Q: How does a nanobody grip a surface where charged and amide side chains lie beside proline and aromatic rings? The target is methylated-DNA--[protein]-cysteine S-methyltransferase from Microbulbifer.

Target sequence: MLFYQEFDTPVGQVIVAADQSSLAALCFASAIDQNRIEPSWQQHGTPLLLRCHEQLQQYFRRERREIDLPCRHVGTEFQKMVWRKLRDIPFGQTWTYGQLAHSLGRPESVRAVGQAIRANPLPIILPCHRVIGSDNSIKGHPGGAAVKESLLNFEAFGFG

Starting nanobody: EVQLVESGGGLVQPGGSLRLSCAASGFTFSLYQMSWVRQAPGKGLEWVSYISPNGAWTNYADSVKGRFTISRDNSKNTLYLQMNSLRAEDTASYYCARFIIPDPNGGVWGQGTLVTVSS

This is the structural model for those sequences.
Amino acid sequence: MLFYQEFDTPVGQVIVAADQSSLAALCFASAIDQNRIEPSWQQHGTPLLLRCHEQLQQYFRRERREIDLPCRHVGTEFQKMVWRKLRDIPFGQTWTYGQLAHSLGRPESVRAVGQAIRANPLPIILPCHRVIGSDNSIKGHPGGAAVKESLLNFEAFGFG
Amino acid sequence: EVQLVESGGGLVQPGGSLRLSCAASGFTFSLYQMSWVRQAPGKGLEWVSYISPNGAWTNYADSVKGRFTISRDNSKNTLYLQMNSLRAEDTASYYCARFIIPDPNGGVWGQGTLVTVSS
């Protein structure tokens, strides 16, 4: 059973889903592919979801640089490897897709890394927005280019 | 093609006001956050203000809080900066920006408009 809540943020409305013990999904209302709430999800402000909202507010006020809450990752072993590695990219910094692939010991897997980035179930929390093209191009984000650009601008200069 | 064109700069006395405009084209303006950044002579880029896509969230650098107001009109694809109580230290080129990177030629920026605050 997953519970969900909707929160307003500077990058738009987000929908966060969790079970009793861990965060499961963060979706952007502006993204067509991810704005659907599963029929089995129940809207309820659980203690975990309320803590998530508080930490997202703190993040967008630059009072914290990471969301420190338990998460579950459902995906292939490669996807989970990529998602865990995202946490190594510090707030306000970026890596290229090639740098991320190299750091995983998989330098030929740049396309597959990009696919895993687009499949990230917990954007912001797992900071896939910090991965960009070597030409500074913006691609492959669950919230789309506009959300990714907003998150990068926020981390570089701040707002909120 | 993406274009951002600033206007409204000029010479103004300390304590005066100016309103800057930025006309956007070549992208769906209402989907993107927008910022104002500035560069004073001999200094690096300074972020000035931010506004979210629907306008519900704004923020300002401490140096301009209470004096500057960012706004947008998504129906006209236009971003604004109302600058009041101007000071000599506000003298700078002001840029409208969608995506900010350290190199103005590398991001999504306008060409800038010069504001000079001088008695």

A: It has to cover the nonpolar patches while finding partners for the polar groups it buries. Every structure here, like every gain, loss or tie, is computed rather than measured. Numbering runs sequentially along each chain, without an antibody scheme.

Q: Would Phe99Trp, in CDR3, be a step backward for this binder?

A: Yes, predicted binding worsens. Neither the starting design nor this larger-ringed candidate docks reliably, so contacts cannot say why.

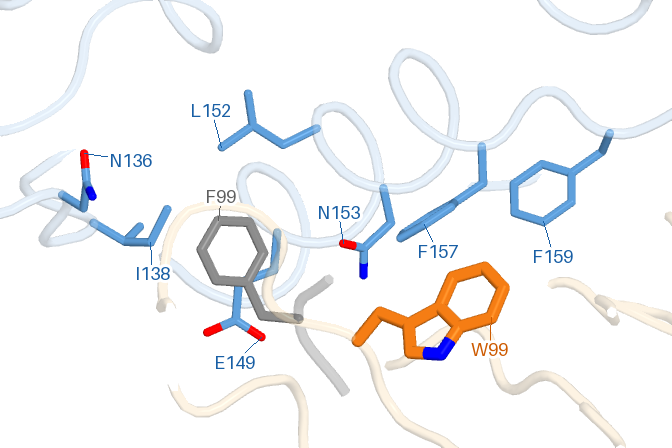
Phe99Trp near target Ile138, Glu149 and Leu152, with the old side chain gray, the new one orange and target residues blue. Dashes in these pictures mark polar contacts in a single prediction; the discussion ignores those that don't recur across predictions.

Q: Which direction does binding move with Tyr50Val, in CDR2?

A: Downward, by prediction. A phenol ring gives way to a small branched group, but with both poses uncertain, the cause stays open.

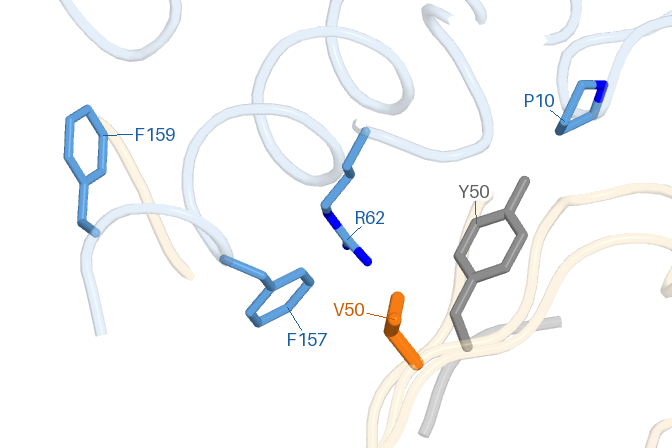
Tyr50Val near target Pro10, Arg62 and Phe157.

Q: Does Met34Leu, in CDR1, make this a weaker binder?

A: Stronger, in fact, as modelled, and it becomes the working design. A credible pose now emerges, though Leu34 only grazes target Asn153. The benefit may be indirect, perhaps through the shape of the loop.

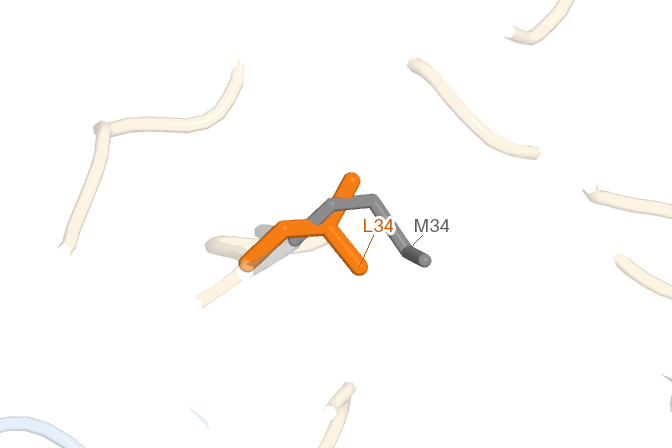
Met34Leu, with no target residue close enough to be drawn.

Q: Up, down or flat: how does Phe99Met/Ile100Gln, in CDR3, affect binding?

A: Far down, in the prediction. Phe99 lies against target Ile138, Glu149 and Leu152, while Ile100 brushes target Asn153 and Ala156. Removing the ring and adding an amide leaves no dependable pose, and either replacement could be responsible.

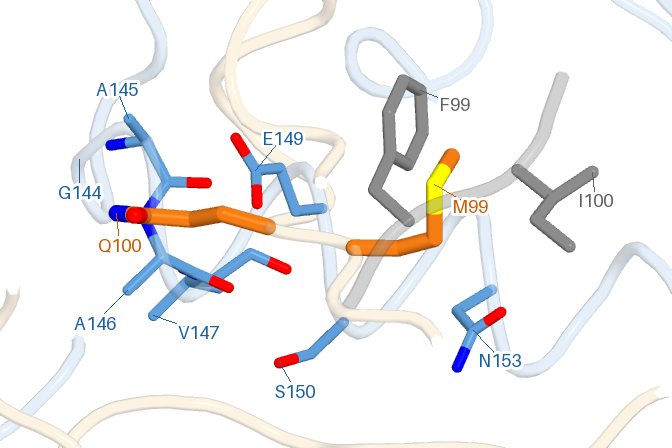
Phe99Met/Ile100Gln laid onto the earlier pose, near target Glu149, Ser150 and Asn153.

Q: Does Leu31Arg/Phe99His improve affinity?

A: No, predicted affinity drops sharply. Leu31, in CDR1, only skims target Ala146, while Phe99 covers a partly hydrophobic patch. Both positions become more polar and docking turns uncertain, but their effects cannot be separated.

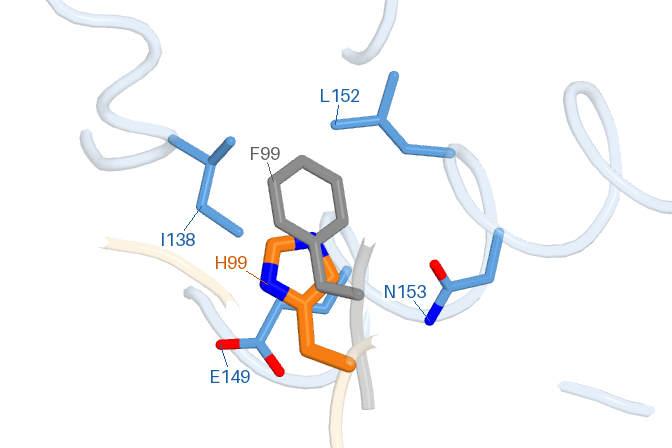
Phe99His near target Ile138, Glu149 and Leu152.

Q: True or false: relative to the working design, Ile100Arg would favor binding.

A: False; it is expected to disfavor binding strongly. Isoleucine's light contact with target Asn153 and Ala156 hardly explains losing a reliable pose. Possibly this part of CDR3 cannot accommodate a long, charged chain.

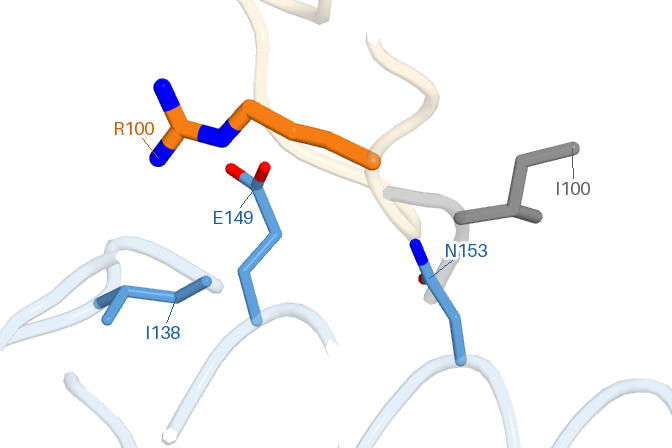
Ile100Arg near target Ile138, Glu149 and Asn153.

Q: Would Ile101Ser, next along CDR3, be a step backward?

A: Yes, modelled binding worsens. Ile101 rests on target Asn136, whereas the serine candidate cannot be placed with confidence. Serine may offer too little surface for that contact.

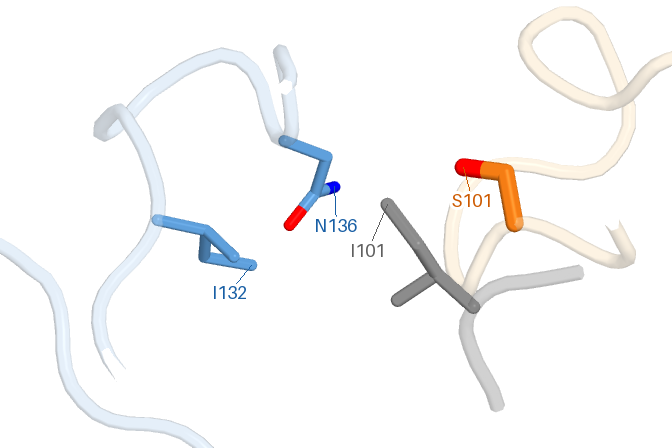
Ile101Ser near target Ile132 and Asn136.

Q: Which way does binding move with Trp57Gln, in CDR2?

A: Downward, as computed. Tryptophan covers target Thr9 and Pro10, and with glutamine the pose becomes doubtful. Aromatic faces pair well with proline rings, which a flexible amide probably cannot match.

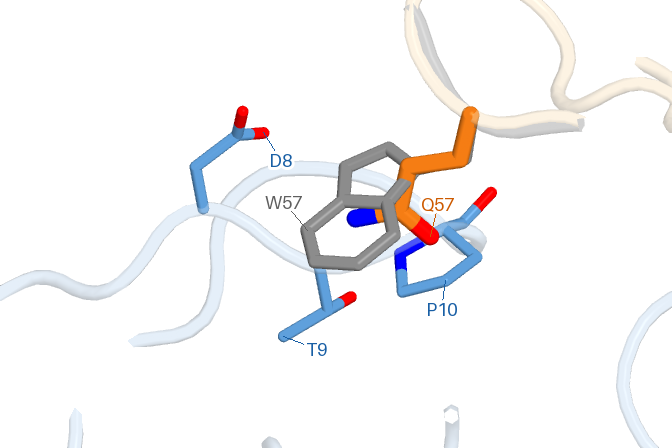
Trp57Gln laid onto the earlier pose, near target Asp8, Thr9 and Pro10.

Q: Does Ser35Leu/Ile100Ser weaken the binder?

A: Yes, it is predicted to be much weaker, with no settled pose. Ser35, in CDR1, hydrogen-bonds to target Asn153, which leucine's side chain cannot do. Ile100, lightly touching the same helix, shrinks too, so neither takes sole blame.

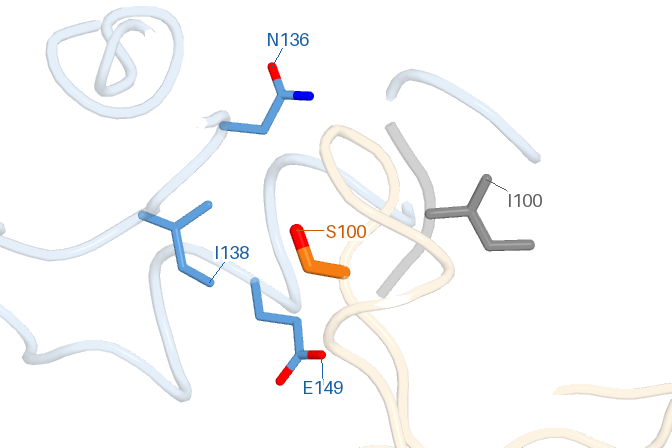
Ile100Ser near target Asn136, Ile138 and Glu149.

Q: Up, down or flat for Gln33Leu, in CDR1?

A: Up, by a large predicted margin, and it joins the working design. Glutamine leans only on target Ser150. Leucine nestles against target Ser150, Asn153 and Phe154, with backbone hydrogen bonds to the first two.

Further hydrogen bonds appear from binder Tyr50 to the backbone of target Phe60, from the binder's Ala97 backbone to target Asn153, and from binder Asp103 to target Asn136. A nonpolar side chain seems to seat the whole nanobody better against this helix.

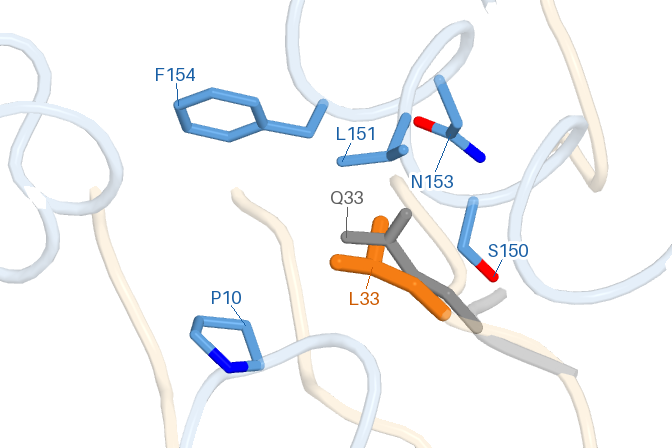
Gln33Leu near target Ser150, Asn153 and Phe154.

Q: Does Trp57Asn improve affinity?

A: No, computed affinity drops. Asparagine preserves tryptophan's hydrogen bond to target Asp8 and its contact with Pro10, but loses target Thr9. Binder Leu33 also reaches that proline, yet the ring's broad surface apparently matters more.

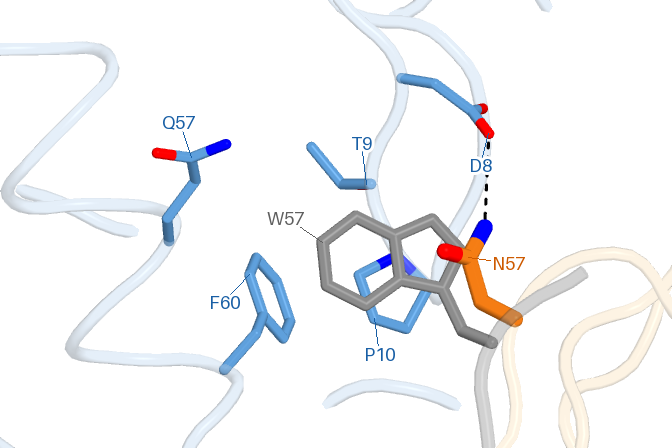
Trp57Asn near target Asp8, Thr9 and Pro10.

Q: True or false: Trp57Phe/Phe99Arg would favor binding.

A: True, strongly so in the prediction, and both replacements are carried forward. Phe57 lies across target Asp8, Thr9 and Pro10 without tryptophan's hydrogen bond. Arg99 keeps contact with target Ile138 and Glu149, gives up Leu152, and hydrogen-bonds to the backbone of target Asn136.

Elsewhere, binder Asp103 loses its bond to that asparagine, and binder Leu33 gains target Pro10. Arginine's hydrocarbon stem and polar tip plausibly suit this mixed patch, though this pair alone cannot apportion credit.

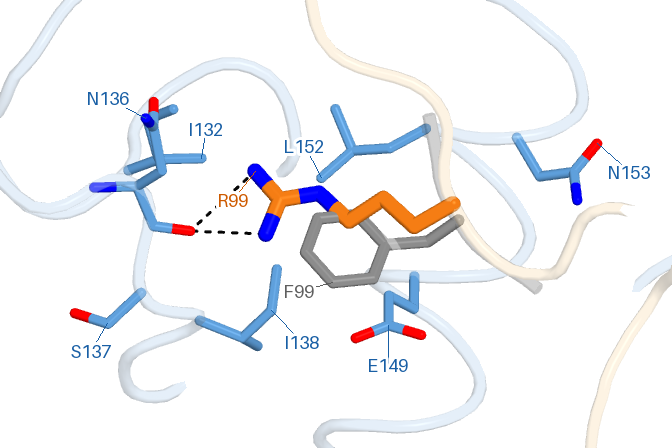
Phe99Arg near target Asn136, Ile138 and Glu149.

Q: Would the reversal Leu33Gln be a step backward?

A: Yes, predicted binding worsens greatly. Leucine fits among target Pro10, Ser150, Asn153 and Phe154, and with glutamine no trustworthy pose remains. That supports a preference for nonpolar surface beside the two target rings.

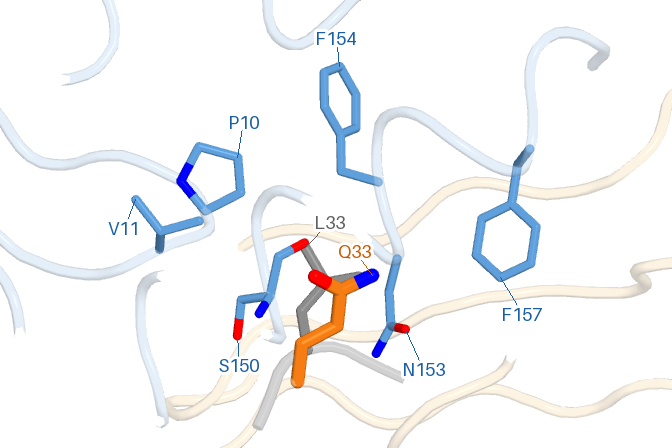
Leu33Gln near target Pro10, Ser150, Asn153 and Phe154.

Q: Which direction does binding move with Phe57Trp?

A: Nowhere much; the prediction stays about flat, and the working design keeps Phe57. Tryptophan still covers target Thr9 and Pro10, adds target Phe60 and hydrogen-bonds to target Asp8. Binder Arg99 trades its bond to target Asn136 for a salt bridge with target Glu149.

Binder Ile100 and Ile101 gain target Asn153 and Ile132 respectively, while Leu33 loses target Pro10 and its backbone bond to Asn153. Since either ring serves, the earlier paired gain probably comes mostly from Arg99.

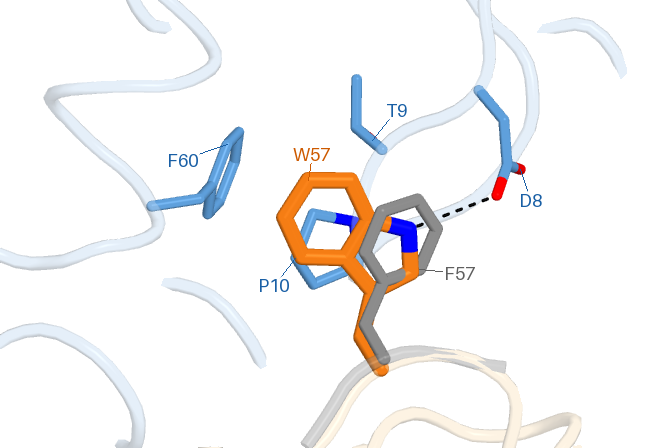
Phe57Trp near target Asp8, Thr9, Pro10 and Phe60.

Q: Does Tyr32Asn/Arg98Asn make a weaker binder?

A: Yes, far weaker as modelled, with uncertain docking. Tyr32, in CDR1, sits against target Ala146 and Glu149. Arg98, in CDR3, forms a salt bridge with that glutamate and a backbone hydrogen bond to target Asn153. Asparagine supplies neither ring nor charge, and either loss could matter.

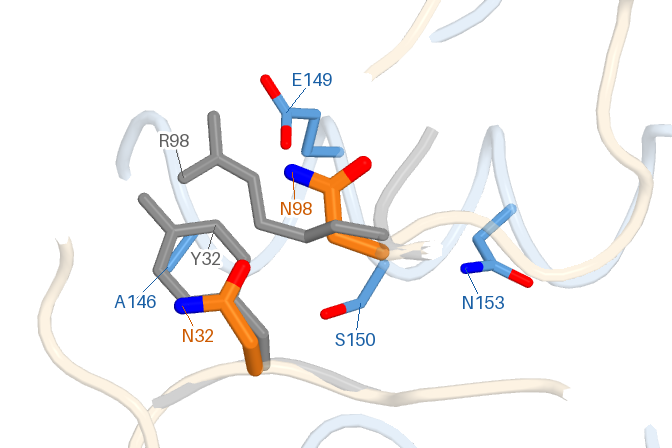
Tyr32Asn/Arg98Asn laid onto the earlier pose, near target Ala146, Glu149 and Asn153.

Q: Up, down or flat for Leu33His?

A: Steeply down, by prediction. Leucine's fit beside target Pro10 and Phe154 gives way to an unreliable pose. Histidine, like glutamine, may be too polar here, and its flat ring has a different shape.

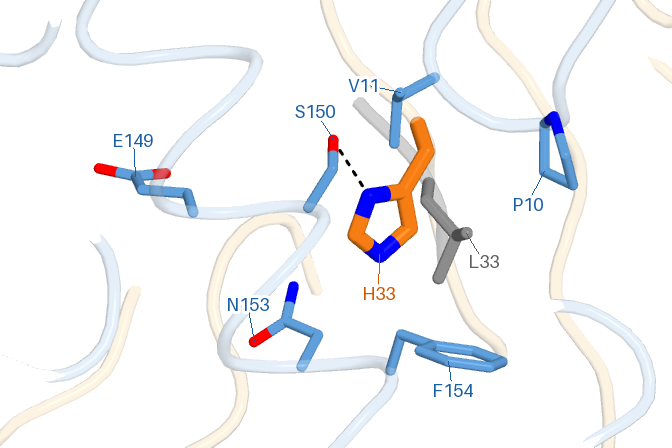
Leu33His near target Pro10, Ser150, Asn153 and Phe154.

Q: Does Ser52Val, in CDR2, improve affinity?

A: No, expected affinity falls a long way. Serine sits against target Pro10, and the valine candidate has no convincing placement. Its branch may crowd the proline, or the hydroxyl may help shape the binder's loop.

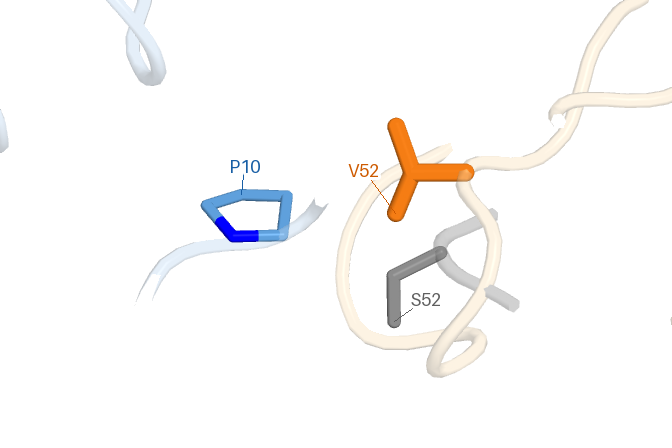
Ser52Val near target Pro10.

Q: True or false: Phe57Val would favor binding.

A: False; it is predicted to disfavor binding heavily. Phenylalanine spans target Asp8, Thr9 and Pro10, but valine reaches only the proline, and binder Leu33 loses target Phe154. Hydrophobicity without aromatic breadth appears insufficient.

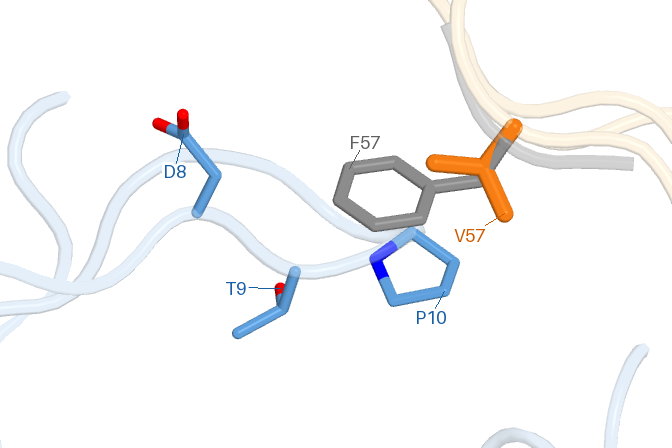
Phe57Val near target Asp8, Thr9 and Pro10.

Q: Which design comes out best overall?

A: The one carrying Gln33Leu/Met34Leu/Trp57Phe/Phe99Arg, with a confidently modelled interface and far better predicted binding than the start.

Its sequence: EVQLVESGGGLVQPGGSLRLSCAASGFTFSLYLLSWVRQAPGKGLEWVSYISPNGAFTNYADSVKGRFTISRDNSKNTLYLQMNSLRAEDTASYYCARRIIPDPNGGVWGQGTLVTVSS

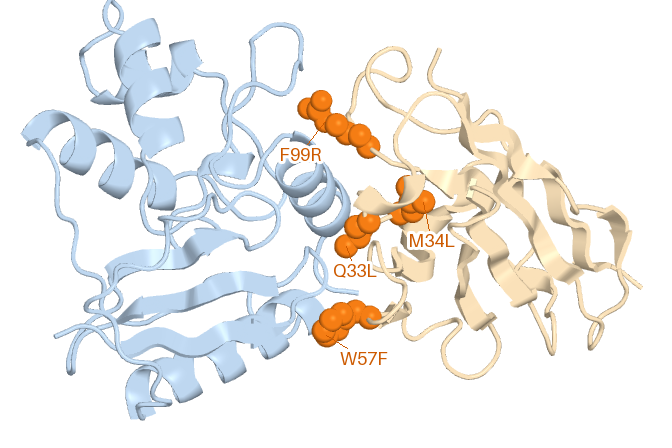
The final complex, with the target pale blue, the binder pale orange and side chains that differ from the start as orange spheres.

Q: What does this target want from a binder?

A: The predictions favor a close fit along the target helix bearing Glu149, Asn153 and Phe154. The binder supplies nonpolar Leu33, aromatic Tyr32, hydrogen-bonding Ser35 and positively charged Arg98, although of these only position 33 is tested alone. Leu34 seems to help indirectly.

Around target Pro10, they favor phenylalanine or tryptophan at binder position 57, a small serine at 52 and tyrosine at 50. Near target Asn136 and Ile138, they favor binder Arg99 and nonpolar Ile101. Binder Ile100 joins the untested framework residues Val37, Leu45 and Trp47 around target Phe157.

They argue against polar replacements at binder position 33, losing the ring at 50 or 57, valine at 52, arginine at 100 and serine at 101.